Student: What is the target, and how does the starting design sit on it?

Tutor: The target is an anaerobic benzoate catabolism transcriptional regulator from Actinomycetota, possibly one domain of it. The binder is an antibody Fv. All structures here, and all judgments about binding, are computed rather than measured.

Student: These are the sequences, numbered sequentially along each chain.

Target: MSGNADREYVIRGPQSFGMALREFRLRRGLTQAELAKTSGLHRSYLSELERGSTTDAVRYLVLACRALDLEIVLRPREGARKNGA

Starting Fv: VH: DVQLQESGPSLVKPSQTLSLTCSVTGDSITREAWSWIRKFPGNRLEYMGYVRYDGTTVYNPSLKSRISITRDTSKNQYYLDLNSVTTEDTATYYCANFIGDYWGQGTLVTVSA VL: DIVLTQSPATLSVTPGNSVSLSCRASQSVDKALHWYQQKSHESPRLLIKFADQLESGIPSRFSGSGSGTDFTLSINSVETEDFGMYFCQQLETAVVTFGGGTKLEIK

A model of the two together, with the target as the first chain:
């Protein structure tokens, strides 16, 4: 019933952010090395981001947002046209 | 919800090209990567290759000289062409999205004279 | 290419008992390893993503563990509908590969 083309992930900390990032990368058919190349990140940093191991900033952002009754959501960019080269 | 359906011939003669279509409904094929996988008699799976969200492809090196995966975004379909088939290409062929949470039902293709 | 070696090739079990299936990679695949089930006359069904994430709709008696080169699929209290083939798949490298499979059968 819900063939959901637009996935949204509520970010609760570094682990949920990393899992969401990995899901979006893999749905596009990209390795960490390929995403690192196009994003300008070192592959090792991207690997650490996906595992949730280097992202104290994400944890601090979530804490601050929670104190204000806000949540952080990761979703594909608006316009639905973003998919594709 | 996303659905995939394989279509094409069930019988192909040796030395011909095996051509299959995967029809995708419920999402645009430009949003994901899409795979072809086959199962041989004896229950061995082989990953044949995939087309990425941007139309670029990756192929199994053992098939590289014979395989082509293409897509038609206006029809929301992607295709498998496998050239110069032999009886060893007899298998059930599946289409699936790259991450593997959606699969077609599979189509048996027999290669015989 | 990354070779995935699954063991045992065949595993016989009495329903109600628990089992573990092994997948060993020829080089590190980090956590980029999925587990599939395939019953006779069916398409593969994704059970576990990324070594240890249970797919929606899969019974909680299935679980996965491991990272790097050694991975395990565990089934607690095997049920009769669990018999069939199990495959691991790695997606760490651009060339994706499957393991040779483990057949789970009634003892």
């Amino acid at each position: 019933m819900s063939g959901n083309a637009d996935r949204e992930y509520v970010i609760r900390g570094p682990q949920s952010f990393g899992m969401a990032l990995r899901e979006f990368r893999l749905r596009r058919g990209l390795t960490q090395a390929e995403l690192a190349k196009t994003s300008g990140l070192h592959r090792s940093y991207l690997s650490e981001l996906e595992r949730g191991s280097t992202t104290d900033a994400v944890r601090y952002l979530v804490l601050a947002c929670r104190a204000l009754d806000l949540e952080i959501v990761l979703r594909p960019r608006e316009g639905a046209r973003k998919n594709g080269a | 919800d996303v659905q995939l359906q394989e279509s094409g011939p069930s019988l192909v003669k040796p030395s011909q090209t095996l051509s299959l279509t995967c029809s995708v409904t419920g999402d645009s094929i430009t949003r994901e990567a899409w795979s072809w996988i086959r199962k041989f008699p004896g229950n061995r799976l082989e990953y044949m290759g995939y087309v990425r969200y941007d139309g670029t492809t990756v192929y199994n090196p053992s098939l590289k000289s014979r395989i082509s995966i293409t897509r038609d975004t206006s029809k929301n379909q992607y295709y498998l062409d496998l050239n110069s088939v032999t009886t060893e290409d007899t298998a059930t062929y599946y289409c699936a999205n790259f991450i593997g949470d959606y699969w077609g039902q599979g189509t048996l293709v027999t290669v015989s004279a | 290419d990354i070779v995935l070696t699954q063991s045992p090739a065949t595993l016989s079990v009495t329903p109600g008992n628990s089992v573990s299936l092994s997948c060993r990679a020829s080089q590190s695949v980090d956590k980029a390893l999925h587990w599939y089930q395939q019953k006779s006359h069916e398409s593969p069904r994704l059970l576990i993503k990324f070594a240890d994430q249970l797919e929606s709709g899969i019974p909680s008696r299935f679980s996965g563990s491991g990272s790097g080169t050694d991975f395990t699929l565990s089934i607690n209290s095997v049920e009769t509908e669990d018999f069939g083939m199990y495959f691991c798949q790695q997606l760490e490298t651009a060339v994706v590969t499957f393991g040779g499979g483990t057949k789970l059968e009634i003892k």

Tutor: The Fv covers the target's helix from M19 to R28 and the loop after it. Heavy E32 and D101 pair with target R27, heavy F98, heavy I99 and light F50 gather around L26, and heavy R52 reaches G29 and E34. This design is our baseline. Residues called heavy or light are the binder's; partners named without a chain are the target's.

Student: Light D30, in CDR-L1, forms a salt bridge with R51. What consequence does light D30->W have for binding?

Tutor: Predicted binding becomes weaker, and no reliable pose emerges. Tryptophan removes the charge and adds bulk, and either could be responsible.

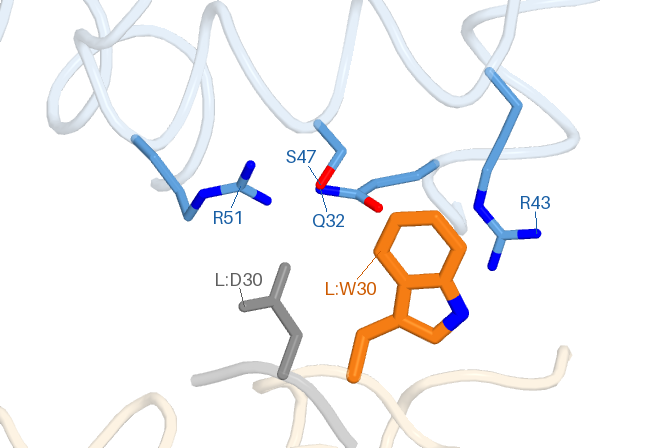
Light D30->W near target R43 and R51, with the old side chain gray, the new one orange and target residues blue. Only one of the repeated predictions is pictured each time, with dashes for its possible hydrogen bonds; the discussion ignores those that don't recur across predictions.

Student: Heavy R52 bonds to the G29 backbone and E34, heavy Y53 rests on R28, light K49 pairs with E23, and light F50 lies against R22 and L26. What does heavy R52->F + heavy Y53->H + light K49->R + light F50->L do to affinity?

Tutor: It lowers predicted affinity sharply, leaving no dependable pose. Phenylalanine cannot make the arginine's polar bonds, but the other mutations may share the blame.

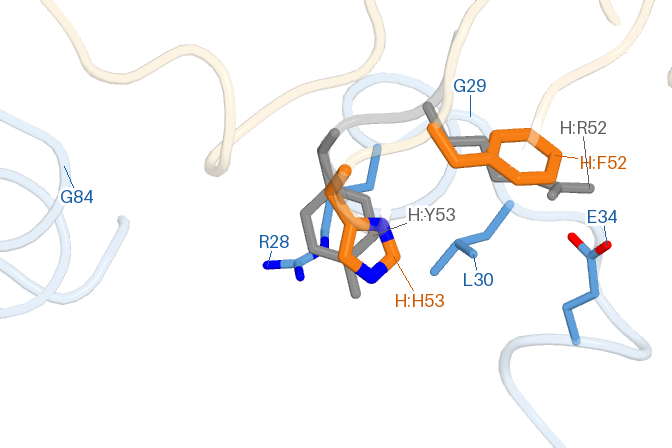
Heavy R52->F + heavy Y53->H beside target R28, G29 and E34.

Student: Does heavy R52->I alone, at that CDR-H2 contact with G29 and E34, improve binding, or is it a liability?

Tutor: It's a major predicted liability, with no convincing placement. The likely reason is that isoleucine offers neither a hydrogen bond to the backbone nor a positive charge for the glutamate.

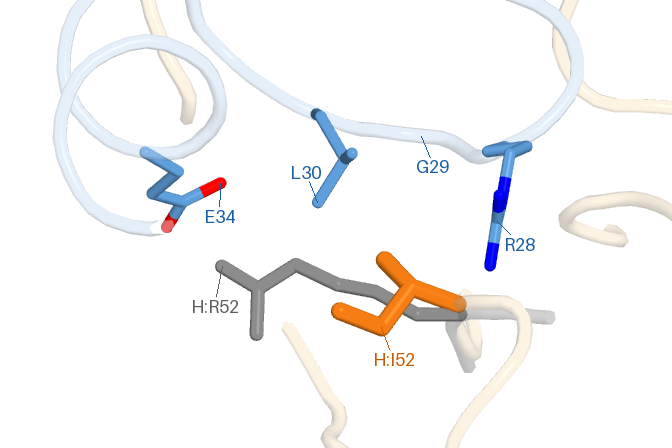
Heavy R52->I beside target G29 and E34.

Student: Heavy T30 grazes N83, and light E92 pairs with R43. How would you characterise heavy T30->S + light E92->Y?

Tutor: Essentially unchanged predicted binding. The serine has no lasting contact, while the tyrosine lies against R43. That salt bridge seems replaceable. The baseline stays.

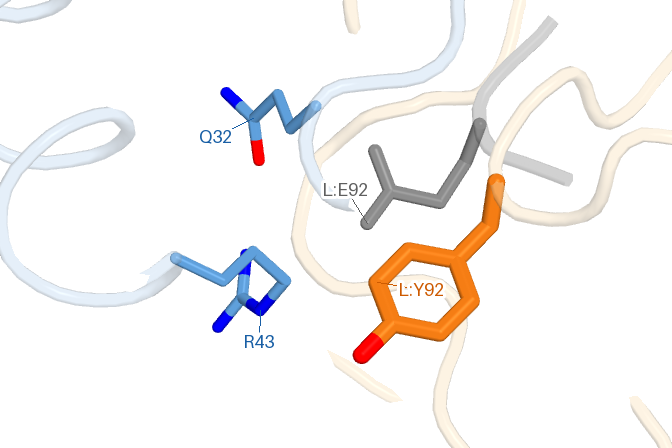
Light E92->Y near target Q32 and R43.

Student: Heavy E32, A33 and D101 all engage R27, A33 through its backbone, and light Q53 touches M19. Is heavy E32->Q + heavy A33->K + heavy D101->Y + light Q53->M predicted to strengthen or weaken binding?

Tutor: It is predicted to weaken it greatly, and no pose is trustworthy. Removing both acids around R27 while adding a lysine plausibly makes that site inhospitable to arginine.

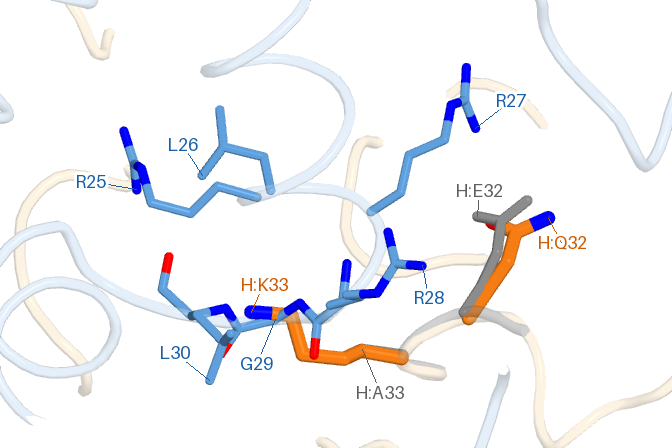
Heavy A33->K + heavy E32->Q, overlaid on the baseline pose, near target L26, R27 and R28.

Student: Heavy R31 brushes R27, heavy Y102 brushes R7, and light T93 and A94 skim T31, with A94 also near E34. What follows from heavy R31->A + heavy Y102->H + light T93->L + light A94->Y?

Tutor: Predicted binding is about the same, so the baseline stays. None of the new residues holds a contact. Elsewhere, heavy Y50 bonds to the G29 backbone, light F50 reaches E23, and light E92 loses its salt bridge. The replaced side chains probably contribute little.

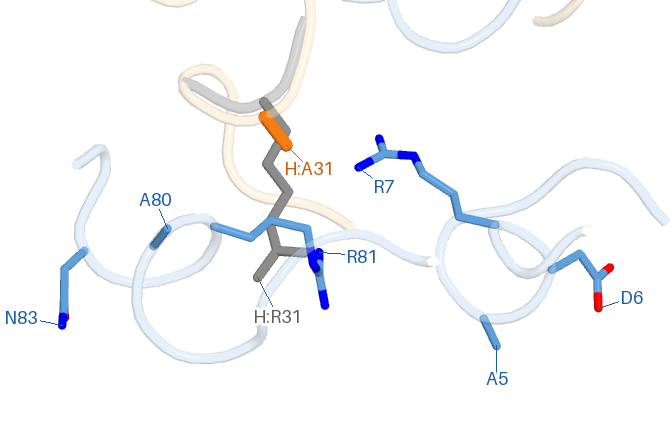
Heavy R31->A near target R7, A80 and R81.

Student: Heavy F98, in CDR-H3, lies against L26 and G29. With the R27 and M19 contacts also changing, what does heavy E32->Y + heavy F98->K + heavy D101->E + light Q53->T do to affinity?

Tutor: It lowers predicted affinity steeply, with no reliable pose. Glutamate keeps the charge of heavy D101 but reaches farther, which might disturb the pairing with R27. No single mutation can be blamed.

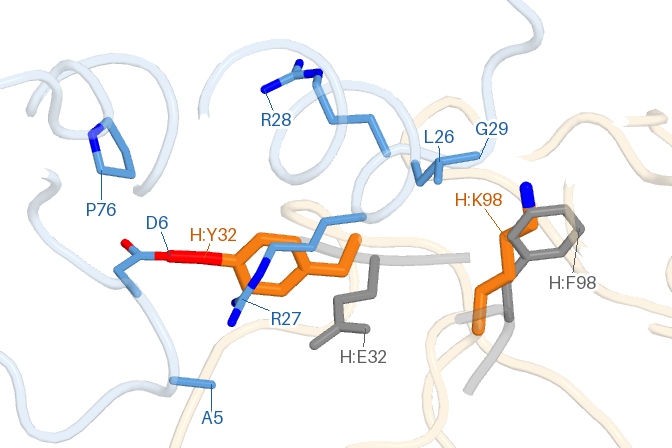
Heavy E32->Y + heavy F98->K around target L26, R27 and G29.

Student: Heavy Y50, in CDR-H2, rests on G29. Is heavy Y50->F a help or a liability?

Tutor: Neither; it's neutral in the prediction and isn't kept. Phenylalanine covers G29 too, so the hydroxyl appears dispensable.

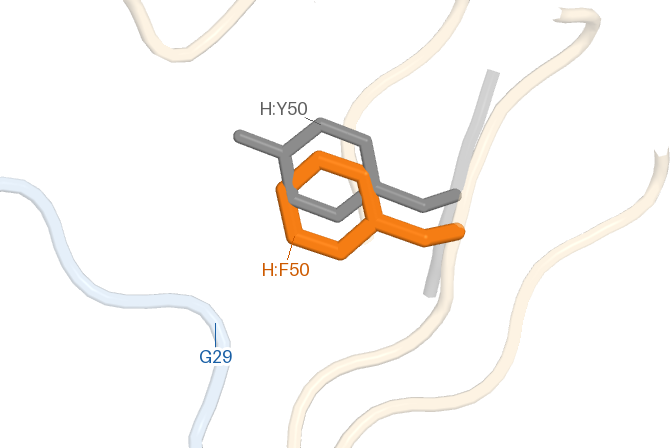
Heavy Y50->F beside target G29.

Student: Light T93, in CDR-L3, only skims T31. What is the binding outcome of light T93->K?

Tutor: Predicted binding is virtually unchanged. Lysine makes the same glancing contact and apparently finds no partner for its charge. The baseline stays.

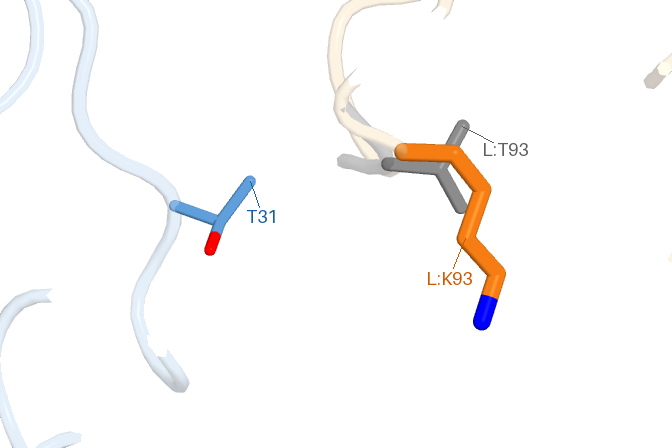
Light T93->K beside target T31.

Student: Light A32, in CDR-L1, has no regular partner. Is light A32->V predicted to strengthen or weaken binding?

Tutor: It is predicted to strengthen it, and this mutant becomes the baseline. Valine reaches L26, probably filling space beside that hydrophobic side chain. Heavy R31 also settles against R81, despite their matching charges.

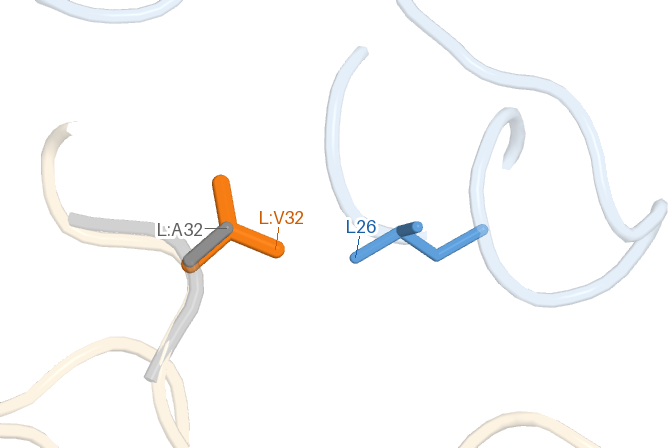
Light A32->V beside target L26.

Student: Heavy A33 and D101 hold R27, heavy F98 covers L26 and G29, and light S56 has no settled contact. What consequence does heavy A33->G + heavy F98->D + heavy D101->S + light S56->R have?

Tutor: Predicted binding becomes much weaker, without a credible pose. Serine cannot form a salt bridge with R27, aspartate may suit the L26 surface poorly, and glycine may loosen the backbone.

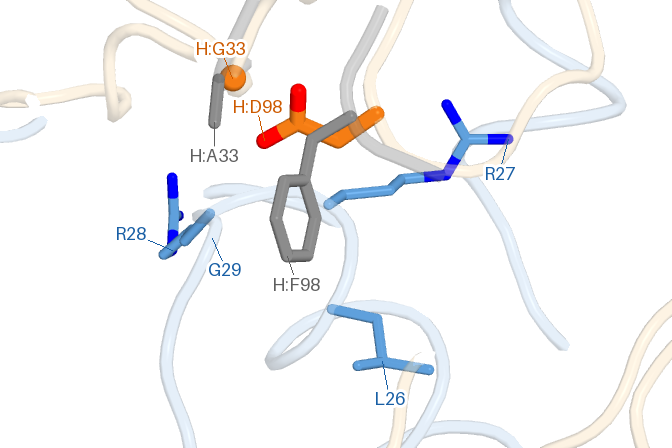
Heavy A33->G + heavy F98->D near target L26, R27 and G29.

Student: Heavy E32 now pairs with R7 as well as R27. Heavy F98 still covers L26 and G29, heavy D101 holds R27, and light K49 holds E23. What does heavy E32->Q + heavy F98->S + heavy D101->N + light K49->H do to affinity?

Tutor: Predicted affinity drops a long way, and the pose is uncertain. The amides preserve shape but not charge, and histidine is mostly neutral, so lost salt bridges are a plausible cause, alongside the missing ring.

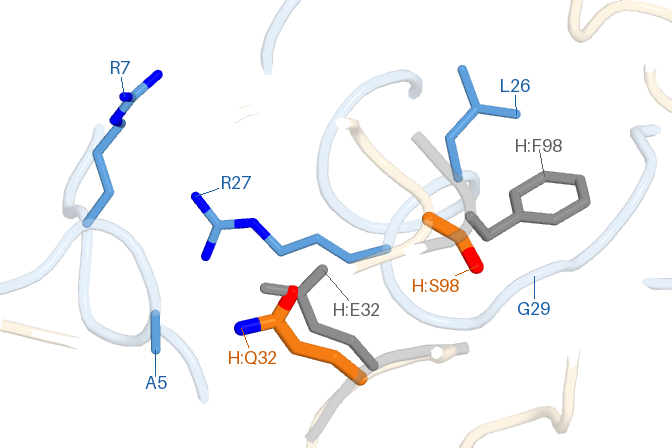
Heavy E32->Q + heavy F98->S near target R7, L26 and R27.

Student: In CDR-H1, heavy S28 has no stable contact, R31 meets R81, and E32 pairs with R7 and R27. Heavy Y102 bonds to the G3 backbone. Does heavy S28->T + heavy R31->F + heavy E32->Y + heavy Y102->N help or hurt?

Tutor: It improves predicted binding and becomes the baseline. Heavy F31 nestles among F24, R28, P76, A80 and R81, and heavy T28 bonds to the R81 backbone. Heavy Y32 lies along R7 and R27, while heavy N102 keeps the G3 bond. Heavy D27 gains a salt bridge with R81, and light D30 loses its own with R51. Trading charge repulsion for a ring in a partly hydrophobic pocket is an attractive explanation, though no mutation is isolated.

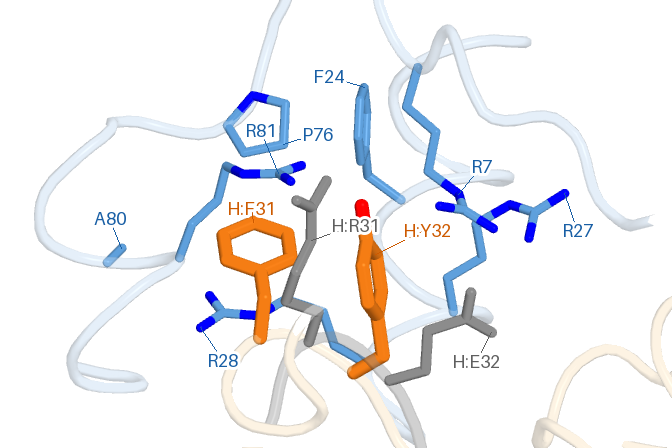
Heavy R31->F + heavy E32->Y among target F24, R27, R28, P76 and R81.

Student: Heavy R52 still holds G29 and E34, heavy F98 and light F50 flank L26, and light D30 now lacks a partner. How would you characterise heavy R52->Y + heavy F98->W + light D30->E + light F50->N?

Tutor: Severely impaired predicted binding, with no reliable pose. Losing heavy R52 could suffice, given the isoleucine mutant, though altered packing around L26 may contribute.

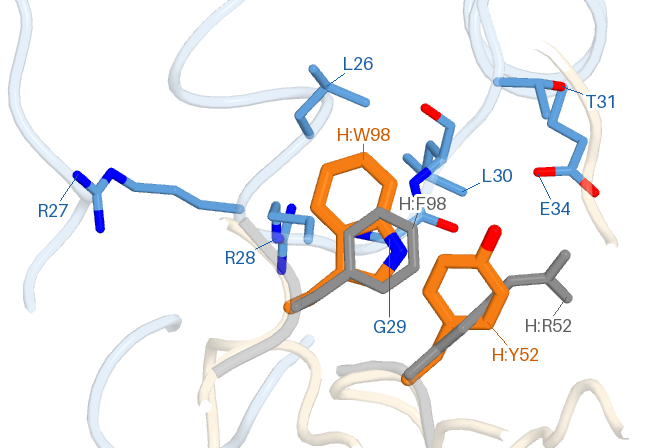
Heavy R52->Y + heavy F98->W, overlaid on the baseline pose, near target L26, G29 and E34.

Student: Heavy F98 touches L26 and G29, and light A94 grazes T31 and E34. Is heavy F98->K + light A94->R predicted to strengthen or weaken binding?

Tutor: It is predicted to strengthen it, so both are kept. The lysine rests on G29 and the arginine on T31. Heavy Y53 gains a backbone bond with R28, heavy D101 pairs with R7, and light D30 regains R51, while light V32 leaves L26. The gain may come from this resettling; neither new side chain clearly explains it. Heavy F98->K and heavy E32->Y both appeared in an earlier mutant that fared badly, so context matters.

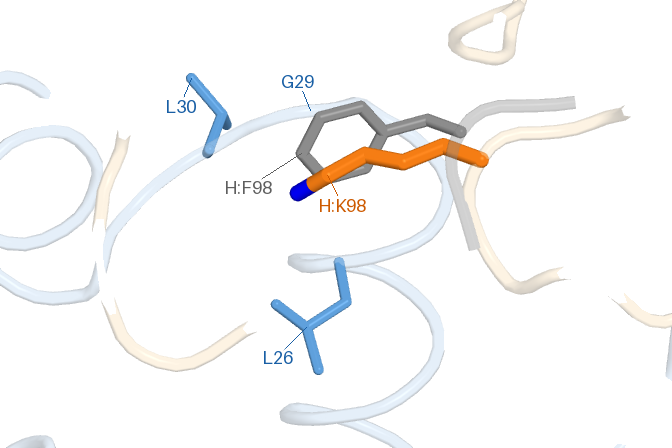
Heavy F98->K near target L26, G29 and L30.

Student: Which design is best overall?

Tutor: This one, carrying heavy S28->T + R31->F + E32->Y + F98->K + Y102->N and light A32->V + A94->R. Its predicted binding is far better than the start's, with moderate confidence in the interface.

Final Fv: VH: DVQLQESGPSLVKPSQTLSLTCSVTGDTITFYAWSWIRKFPGNRLEYMGYVRYDGTTVYNPSLKSRISITRDTSKNQYYLDLNSVTTEDTATYYCANKIGDNWGQGTLVTVSA VL: DIVLTQSPATLSVTPGNSVSLSCRASQSVDKVLHWYQQKSHESPRLLIKFADQLESGIPSRFSGSGSGTDFTLSINSVETEDFGMYFCQQLETRVVTFGGGTKLEIK

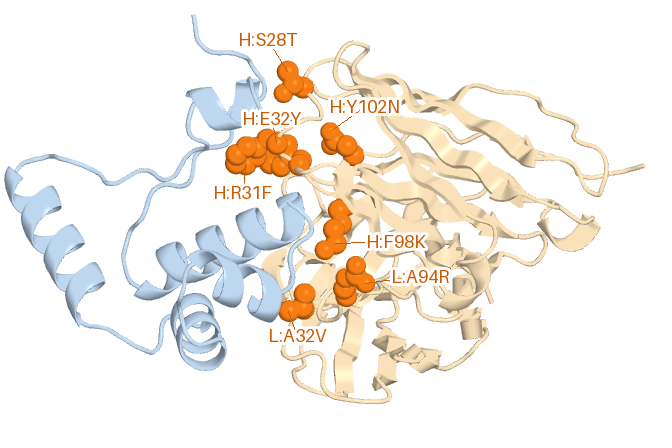
The final complex, with the target pale blue, the binder pale orange and side chains that differ from the start as orange spheres.

Student: What does this target want from a binder?

Tutor: The predictions favor a grip on the helix end and loop from L26 to G29. They favor arginine at heavy 52 for G29 and E34, and aspartate at heavy 101 for R27. Every mutant replacing either fares far worse, although heavy D101 never changes alone. The best design also has aromatic rings at heavy 31 for the F24 pocket and heavy 32 for R27, with heavy A33 and Y53 bonding backbone to backbone. Heavy I99 and light F50 cover L26, and light K49 pairs with E23.

Valine is favored over alanine at light 32. Heavy 50 accepts phenylalanine, heavy 98 can take lysine in this setting, and light 92 and 93 are tolerant. The predictions argue against tryptophan at light 30, hydrophobic replacements for heavy R52, and stripping both acids from around R27.